# Designing a nanobody against a Rheinheimera barstar-domain protein

Our target was a barstar (barnase inhibitor) domain-containing protein from Rheinheimera.

Target sequence: MTDQHNNGSVLLQYIAAPSDAICLAKDGMLIKQTILASLQRHFSFPDYFGENLDAAYDLLLDIVDTLTEPTVWRFCTGSQVTTDYDALANWQQLMQDVMQYAQSKGIKLQVELFIEP

Starting nanobody, numbered sequentially along the chain: DVQLQESGGGSVQAGGSLTLSCTASGLAPLLDTLGWYRQAPGKERELIATIDFLLRTTYKDSVQGRFIITRDNTGDNTKSTVTLQMNRLKPEDTAVYYCNTRNPSTGEETWGQGTRVTVSS

All the structures, and every verdict on whether a substitution strengthened, weakened or maintained binding, came from computation, not measurement.

## The CDR2 loop

We began in the binder's CDR2 with p.Leu54Asn. The starting nanobody had no reliable placement on the target, so Leu54 had no known partners. The variant ranked lower than the parent sequence, our name for the best design so far. Its placement was also uncertain, leaving no contacts to explain the loss.

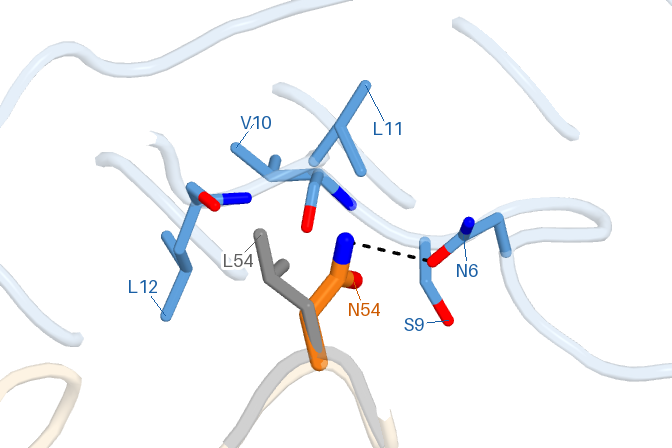
Binder p.Leu54Asn, with the old binder overlaid on the new pose, the old side chain gray, the new one orange, and target Asn6, Ser9, Val10, Leu11 and Leu12 blue. Only one of the repeated predictions is pictured each time, with dashes for its possible hydrogen bonds; a bond that most other predictions lack is treated as absent in the text.

Next came p.Asp52Tyr, which exchanged a small acid, its partners equally unknown, for a large aromatic residue. The predicted effect was negative. No trustworthy complex emerged to tell us why.

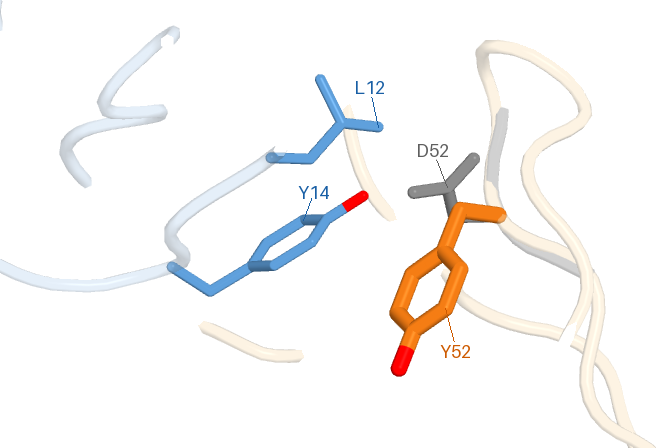
Binder p.Asp52Tyr with target Leu12 and Tyr14, the old binder overlaid on the new pose.

One position along, p.Phe53Ala removed a ring whose contacts could not be assigned. This was predicted to be harmless, though it brought no gain and was not kept. With neither design convincingly docked, the tie said little about what that ring might do in a formed interface.

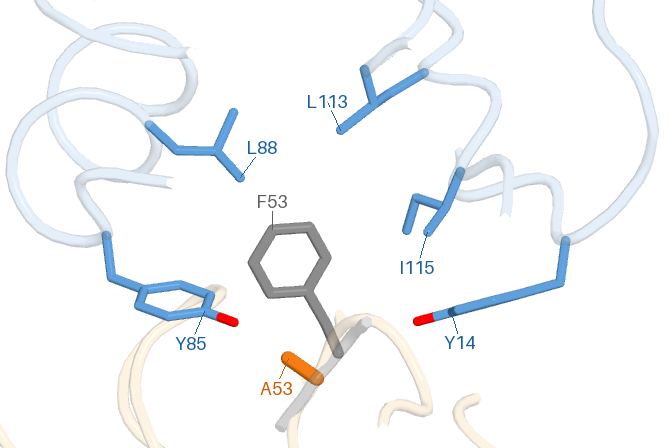
Binder p.Phe53Ala with target Tyr14, Tyr85, Leu88, Leu113 and Ile115.

The fourth trial, p.Asp52Val, replaced the acid with a compact, branched hydrocarbon. It scored below the parent sequence, and the binder's position remained unresolved.

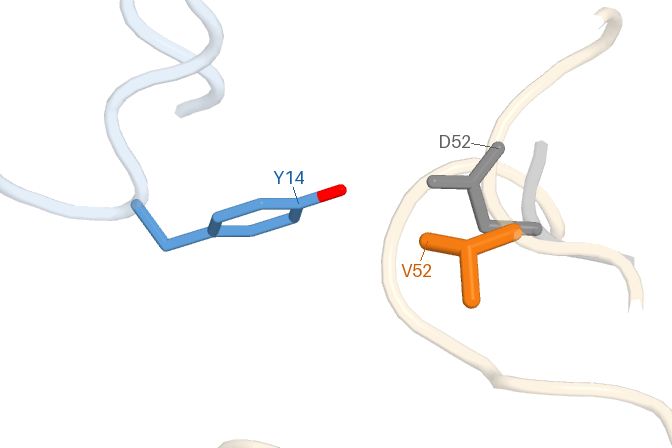
Binder p.Asp52Val with target Tyr14, the old binder overlaid on the new pose.

## CDR2 and its neighbouring loops

Three substitutions then came together: p.Ala28Leu in CDR1, with p.Asp52His and p.Arg56Tyr in CDR2. None of the old residues had dependable contacts. The result was a predicted loss. Without a credible complex, we could not divide the blame among them.

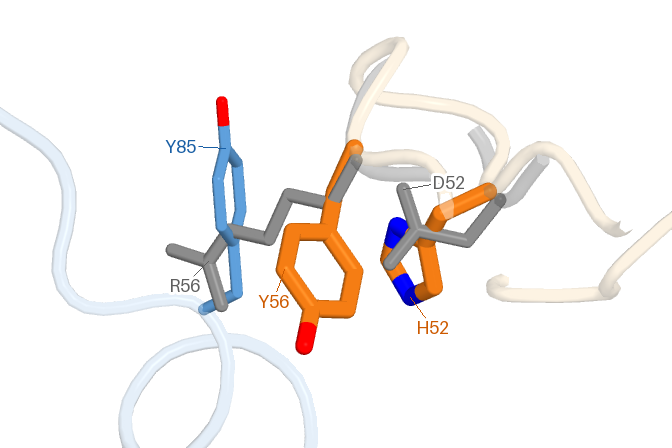
Binder p.Arg56Tyr and p.Asp52His with target Tyr85, the old binder overlaid on the new pose.

Another trial combined p.Leu27Val in CDR1 with p.Asp52His and p.Phe53Leu, again at positions with undefined partners. This variant ranked lower. It too lacked a settled placement, and although it shared His52 with the previous variant, neither trial isolated that residue.

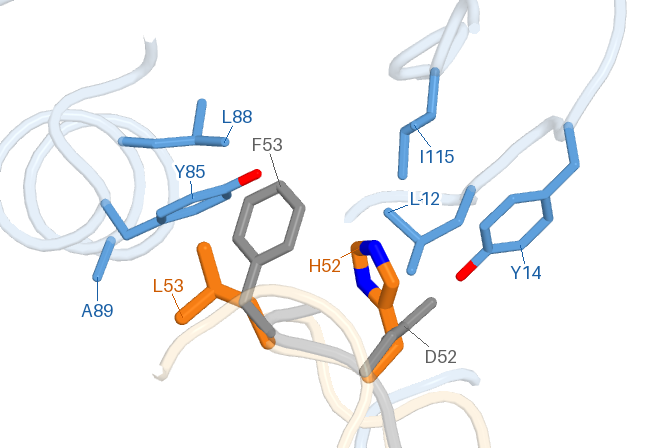
Binder p.Phe53Leu and p.Asp52His with target Leu12, Tyr14, Tyr85, Leu88, Ala89 and Ile115, the old binder overlaid on the new pose.

What about p.Asp52Leu, which kept roughly the shape of aspartate while removing its charge? It was predicted to be harmful. Every variant lacking Asp52 had now fallen behind, suggesting that its charge or polarity mattered, perhaps to the shape of the loop. We had no reliable contacts to check that against.

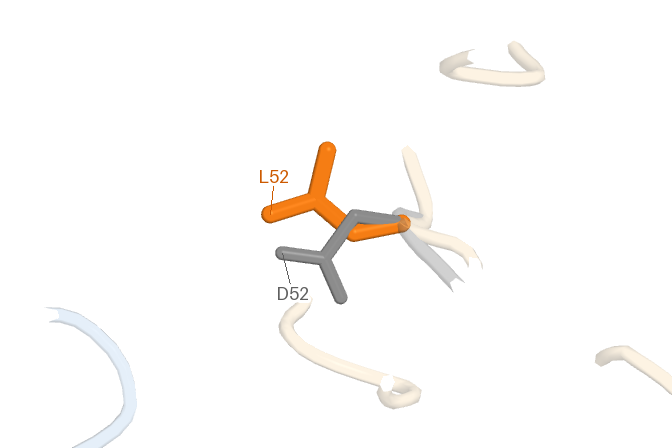
Binder p.Asp52Leu, the old binder overlaid on the new pose, with no target residue near enough to draw.

Over in CDR3, p.Pro104Met put a flexible side chain in place of a rigid proline with no established partners. The predicted effect was neutral. The docking stayed uncertain, and the starting nanobody remained the parent sequence.

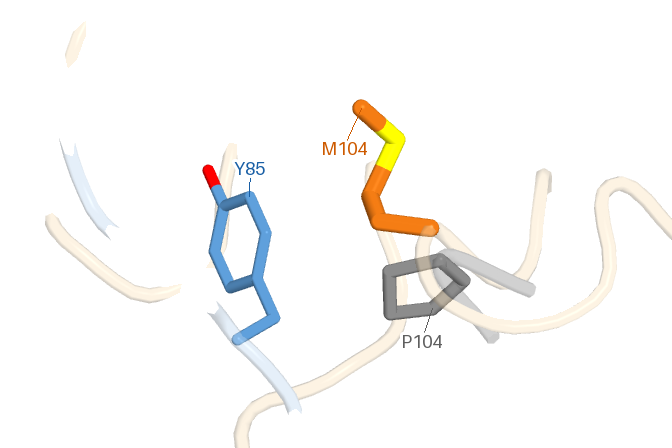
Binder p.Pro104Met with target Tyr85, the old binder overlaid on the new pose.

The ninth trial joined p.Leu31Phe and p.Asp32Val in CDR1 to p.Leu54Phe in CDR2, replacing three residues whose contacts were unknown. The variant scored far above the parent sequence and took its place, carrying all three substitutions forward.

Now we had an interface to read. Binder Phe31 lay against target Tyr85, Leu88 and Ala89, on a helix. Binder Phe54 nestled among target Thr77, Val81, Thr83, Tyr85 and Ile115, while binder Val32 made no persistent contact. The two broad rings plausibly covered this largely nonpolar surface better than leucines could, but this trial alone could not credit any one substitution.

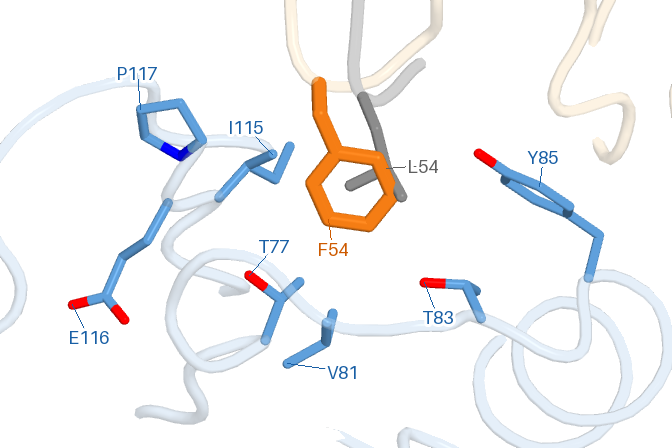
Binder p.Leu54Phe with target Thr77, Val81, Thr83, Tyr85, Ile115, Glu116 and Pro117.

## Around target Tyr14

In this parent sequence, binder Phe53 rested on target Leu12 and Ile115, and its backbone formed a hydrogen bond to target Tyr14. The substitution p.Phe53Tyr added just one hydroxyl group. The predicted loss was large, and the binder could no longer be placed reliably. One likely reason was that a hydroxyl among hydrocarbon side chains would have to shed its water without finding a replacement partner. Simple crowding was also possible.

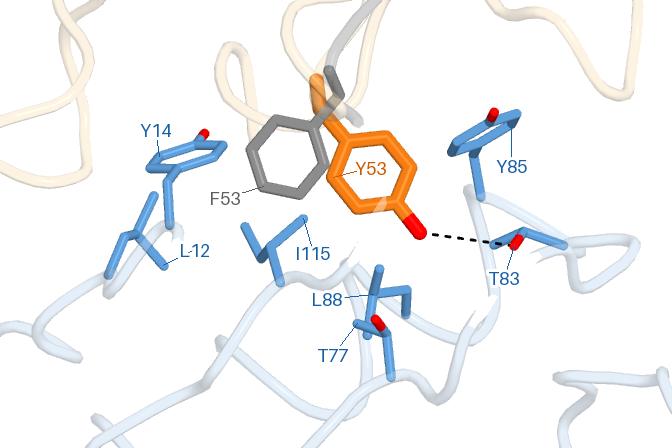
Binder p.Phe53Tyr with target Leu12, Tyr14, Thr77, Thr83, Tyr85, Leu88 and Ile115.

Binder Leu55 leaned on target Tyr14, and p.Leu55Phe offered that tyrosine an aromatic neighbour. The variant ranked far lower. Phe55 still touched the same tyrosine, so the contacts did not explain the drop. Perhaps the larger, flatter side chain fitted less comfortably there.

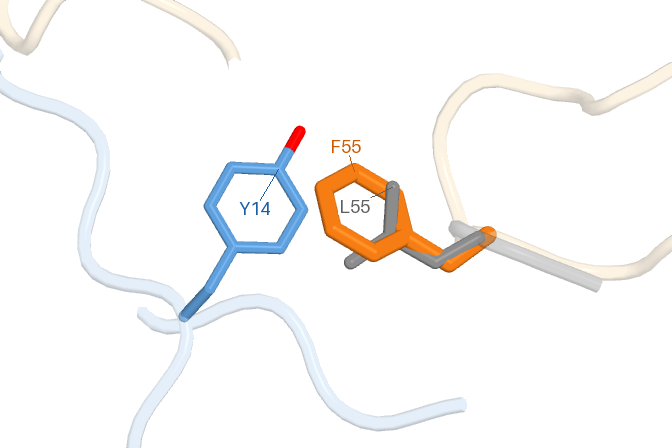
Binder p.Leu55Phe with target Tyr14.

## CDR2 and CDR3 around target Tyr85

The next trial combined p.Phe54Pro, p.Arg56Phe and p.Ser105Asp. Binder Phe54 had occupied the patch that included target Tyr85 and Ile115, binder Arg56 had only grazed target Val81 and Tyr85, and binder Ser105 had hydrogen-bonded to target Asp86. The predicted effect was strongly negative, and no dependable complex remained. Proline could have both removed the ring's packing and bent CDR2, although the three effects could not be separated here.

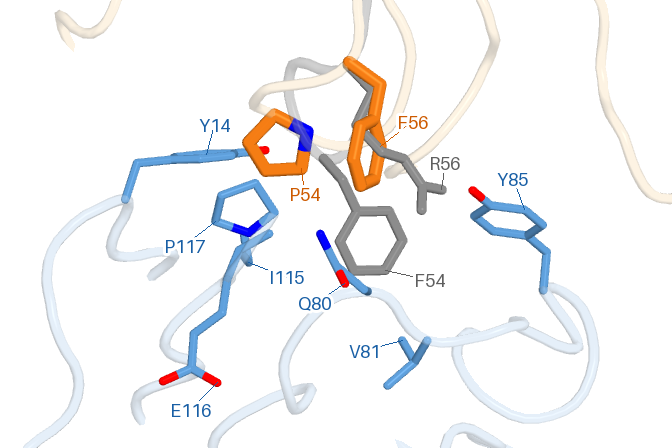
Binder p.Phe54Pro and p.Arg56Phe, the variant overlaid on the earlier pose, with target residues including Tyr14, Val81, Tyr85 and Ile115.

Then p.Ser105Asp was tried alone, putting an acid where serine had bonded to the target's acidic Asp86. It gave a predicted gain and entered the parent sequence.

Binder Asp105 formed hydrogen bonds to the backbone of target Tyr85 and Asp86 and pressed against that tyrosine. Backbone NH groups near the start of a helix often welcome a carboxylate, and such bonding may have outweighed repulsion from nearby target Asp84. The rest of the interface adjusted too. Binder Leu30 met target Leu12, which binder Phe53 and Asn77 released, while binder Phe53 reached target Tyr85 and binder Phe54 reached target Pro117.

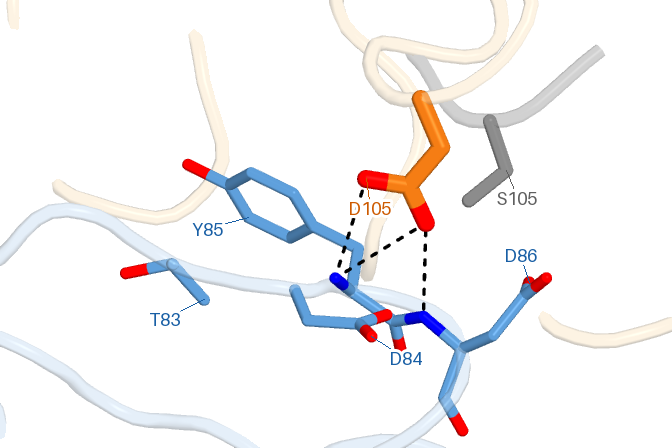
Binder p.Ser105Asp with target Thr83, Asp84, Tyr85 and Asp86.

By now, binder Phe54 touched target Thr77, Val81, Thr83, Tyr85, Ile115, Glu116 and Pro117. With p.Phe54Val, the position stayed hydrophobic but became smaller. This scored far below the parent sequence. Valine retained only target Ile115. In the binder's framework, Asn73 picked up target Leu12, but Asn77 lost a hydrogen bond to the backbone of target Val10. Hydrophobicity alone was apparently not enough without the reach to span this patch.

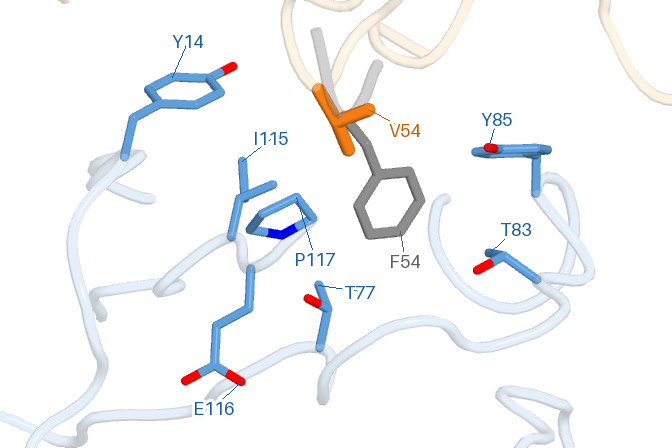
Binder p.Phe54Val with target Tyr14, Thr77, Thr83, Tyr85, Ile115, Glu116 and Pro117.

A larger ring came to the same patch with p.Phe54Trp, accompanied by p.Arg56Val and p.Asp105Lys. The arginine had brushed target Val81 and Tyr85, and the aspartate had held the target backbone at Tyr85 and Asp86. The combination was predicted to be very harmful.

Binder Trp54 kept much of the packing and hydrogen-bonded to target Tyr85, but binder Val56 had no lasting partner. Binder Lys105 merely rested against target Asp86, without the backbone bonds, and binder Asn77 lost its contacts with target Ser9 and Gln92. Those missing interactions may have driven the loss, so tryptophan itself could not be judged.

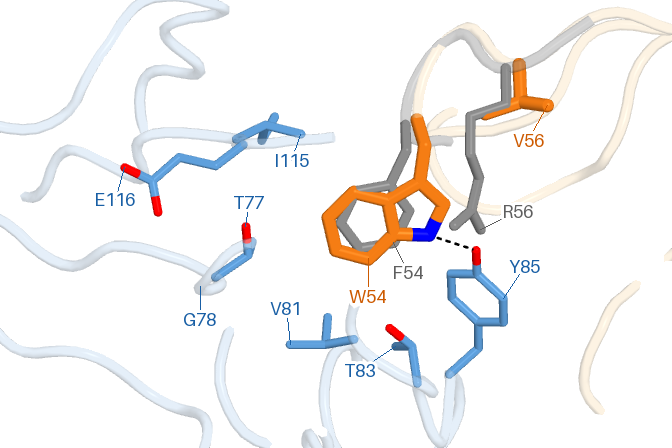
Binder p.Phe54Trp and p.Arg56Val with target Thr77, Gly78, Val81, Thr83, Tyr85, Ile115 and Glu116.

The single substitution p.Asp105His replaced the backbone-bonding aspartate and removed its negative charge from beside target Asp84. A large predicted loss followed. Histidine touched and hydrogen-bonded to target Asp86, but the backbone bonds were gone. Binder Phe54 also lost target Pro117, and binder Asn77 lost its hydrogen bond to target Gln92. Taken with serine and lysine, this suggested that fitting the target backbone mattered more here than avoiding like charges.

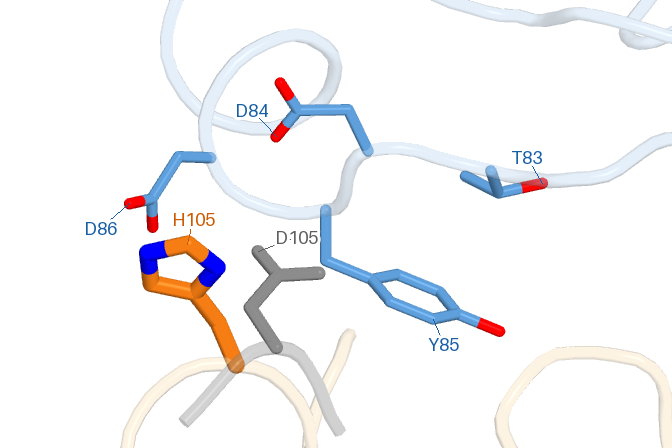
Binder p.Asp105His with target Thr83, Asp84, Tyr85 and Asp86.

## The CDR1 loop

Binder Phe31 lay along target Tyr85, Leu88, Ala89 and Gln92, and p.Phe31Leu restored the starting residue. The variant ranked lower. Leucine reached only target Leu88 and Ala89. Elsewhere, binder Phe54 slipped off target Pro117, and binder Asn77 no longer packed against target Gln92. This reversal isolated one member of the earlier triple substitution: Phe31 contributed in its own right, probably by covering more of the helix.

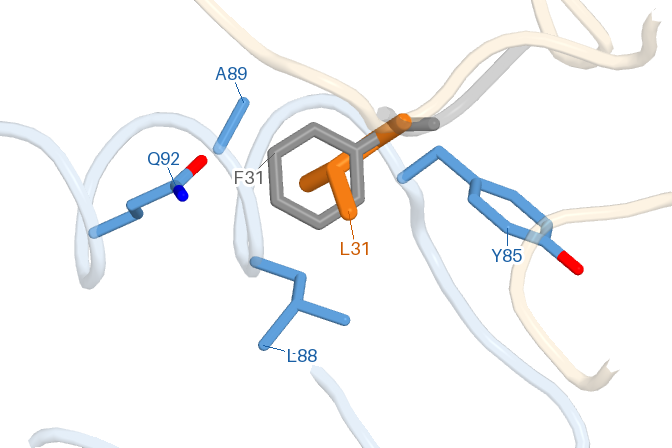
Binder p.Phe31Leu with target Tyr85, Leu88, Ala89 and Gln92.

Two positions away, p.Pro29Ile replaced a proline that had no consistent contact with the target. It was predicted to be helpful and was kept. Isoleucine found no stable partner either, although binder Asn73 gained a contact with target Leu12. Releasing proline's backbone constraint may have let the loop settle differently, but the contacts gave no firm explanation.

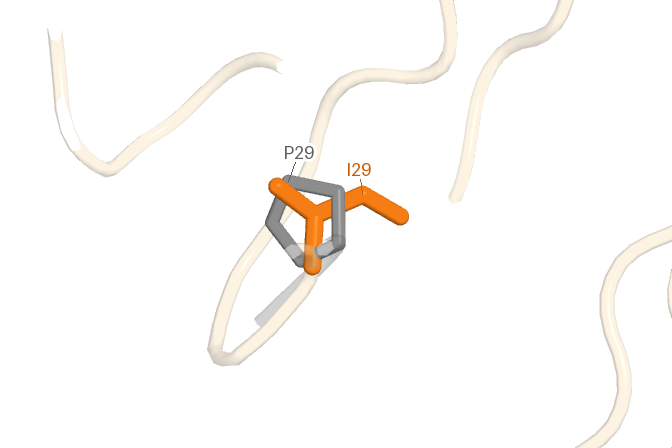
Binder p.Pro29Ile, with no target residue near enough to draw.

## The interface as a whole

That variant was the best design overall. It carried p.Pro29Ile, p.Leu31Phe, p.Asp32Val, p.Leu54Phe and p.Ser105Asp, ranked far higher than the starting nanobody, and had a confidently predicted interface.

Final sequence: DVQLQESGGGSVQAGGSLTLSCTASGLAILFVTLGWYRQAPGKERELIATIDFFLRTTYKDSVQGRFIITRDNTGDNTKSTVTLQMNRLKPEDTAVYYCNTRNPDTGEETWGQGTRVTVSS

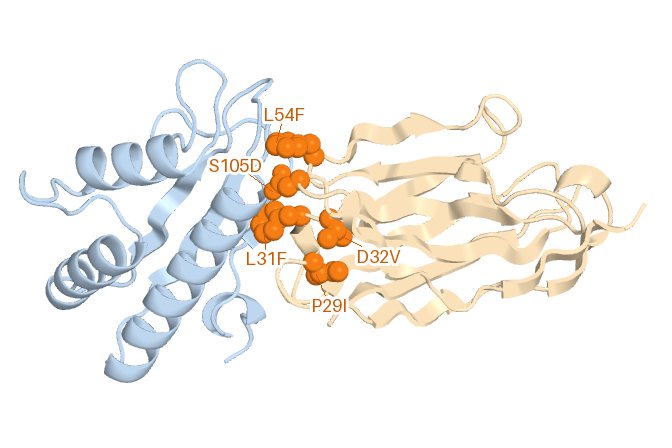
The final complex, with the target pale blue, the binder pale orange, and side chains that differ from the start as orange spheres.

So what did this target want from a binder? The predictions favored phenylalanines at binder positions 31, 53 and 54, gathered around target Tyr85. Phe31 covered the target helix through Leu88, Ala89 and Gln92, Phe53 bridged target Leu88 and Ile115, and Phe54 extended to target Thr77, Ile115 and Glu116. At binder position 105 they favored aspartate, bonded to the target backbone despite the acidic Asp84 and Asp86 nearby.

Around that core, binder Leu55 met target Tyr14, binder Leu30 met target Leu12, and binder Pro104 met target Tyr85. The binder's framework added hydrogen bonds from Asn73 to target Tyr14 and from Asn77 to target Val10 and Gln92, though neither asparagine was varied. Isoleucine was preferred to proline at binder position 29, apparently indirectly, while Val32 was never tested alone.

The predictions argued against tyrosine at binder position 53, valine at 54, phenylalanine at 55 and histidine at 105, and less strongly against leucine at 31. They also favored keeping binder Asp52, although that evidence came entirely from designs whose placement on the target was uncertain.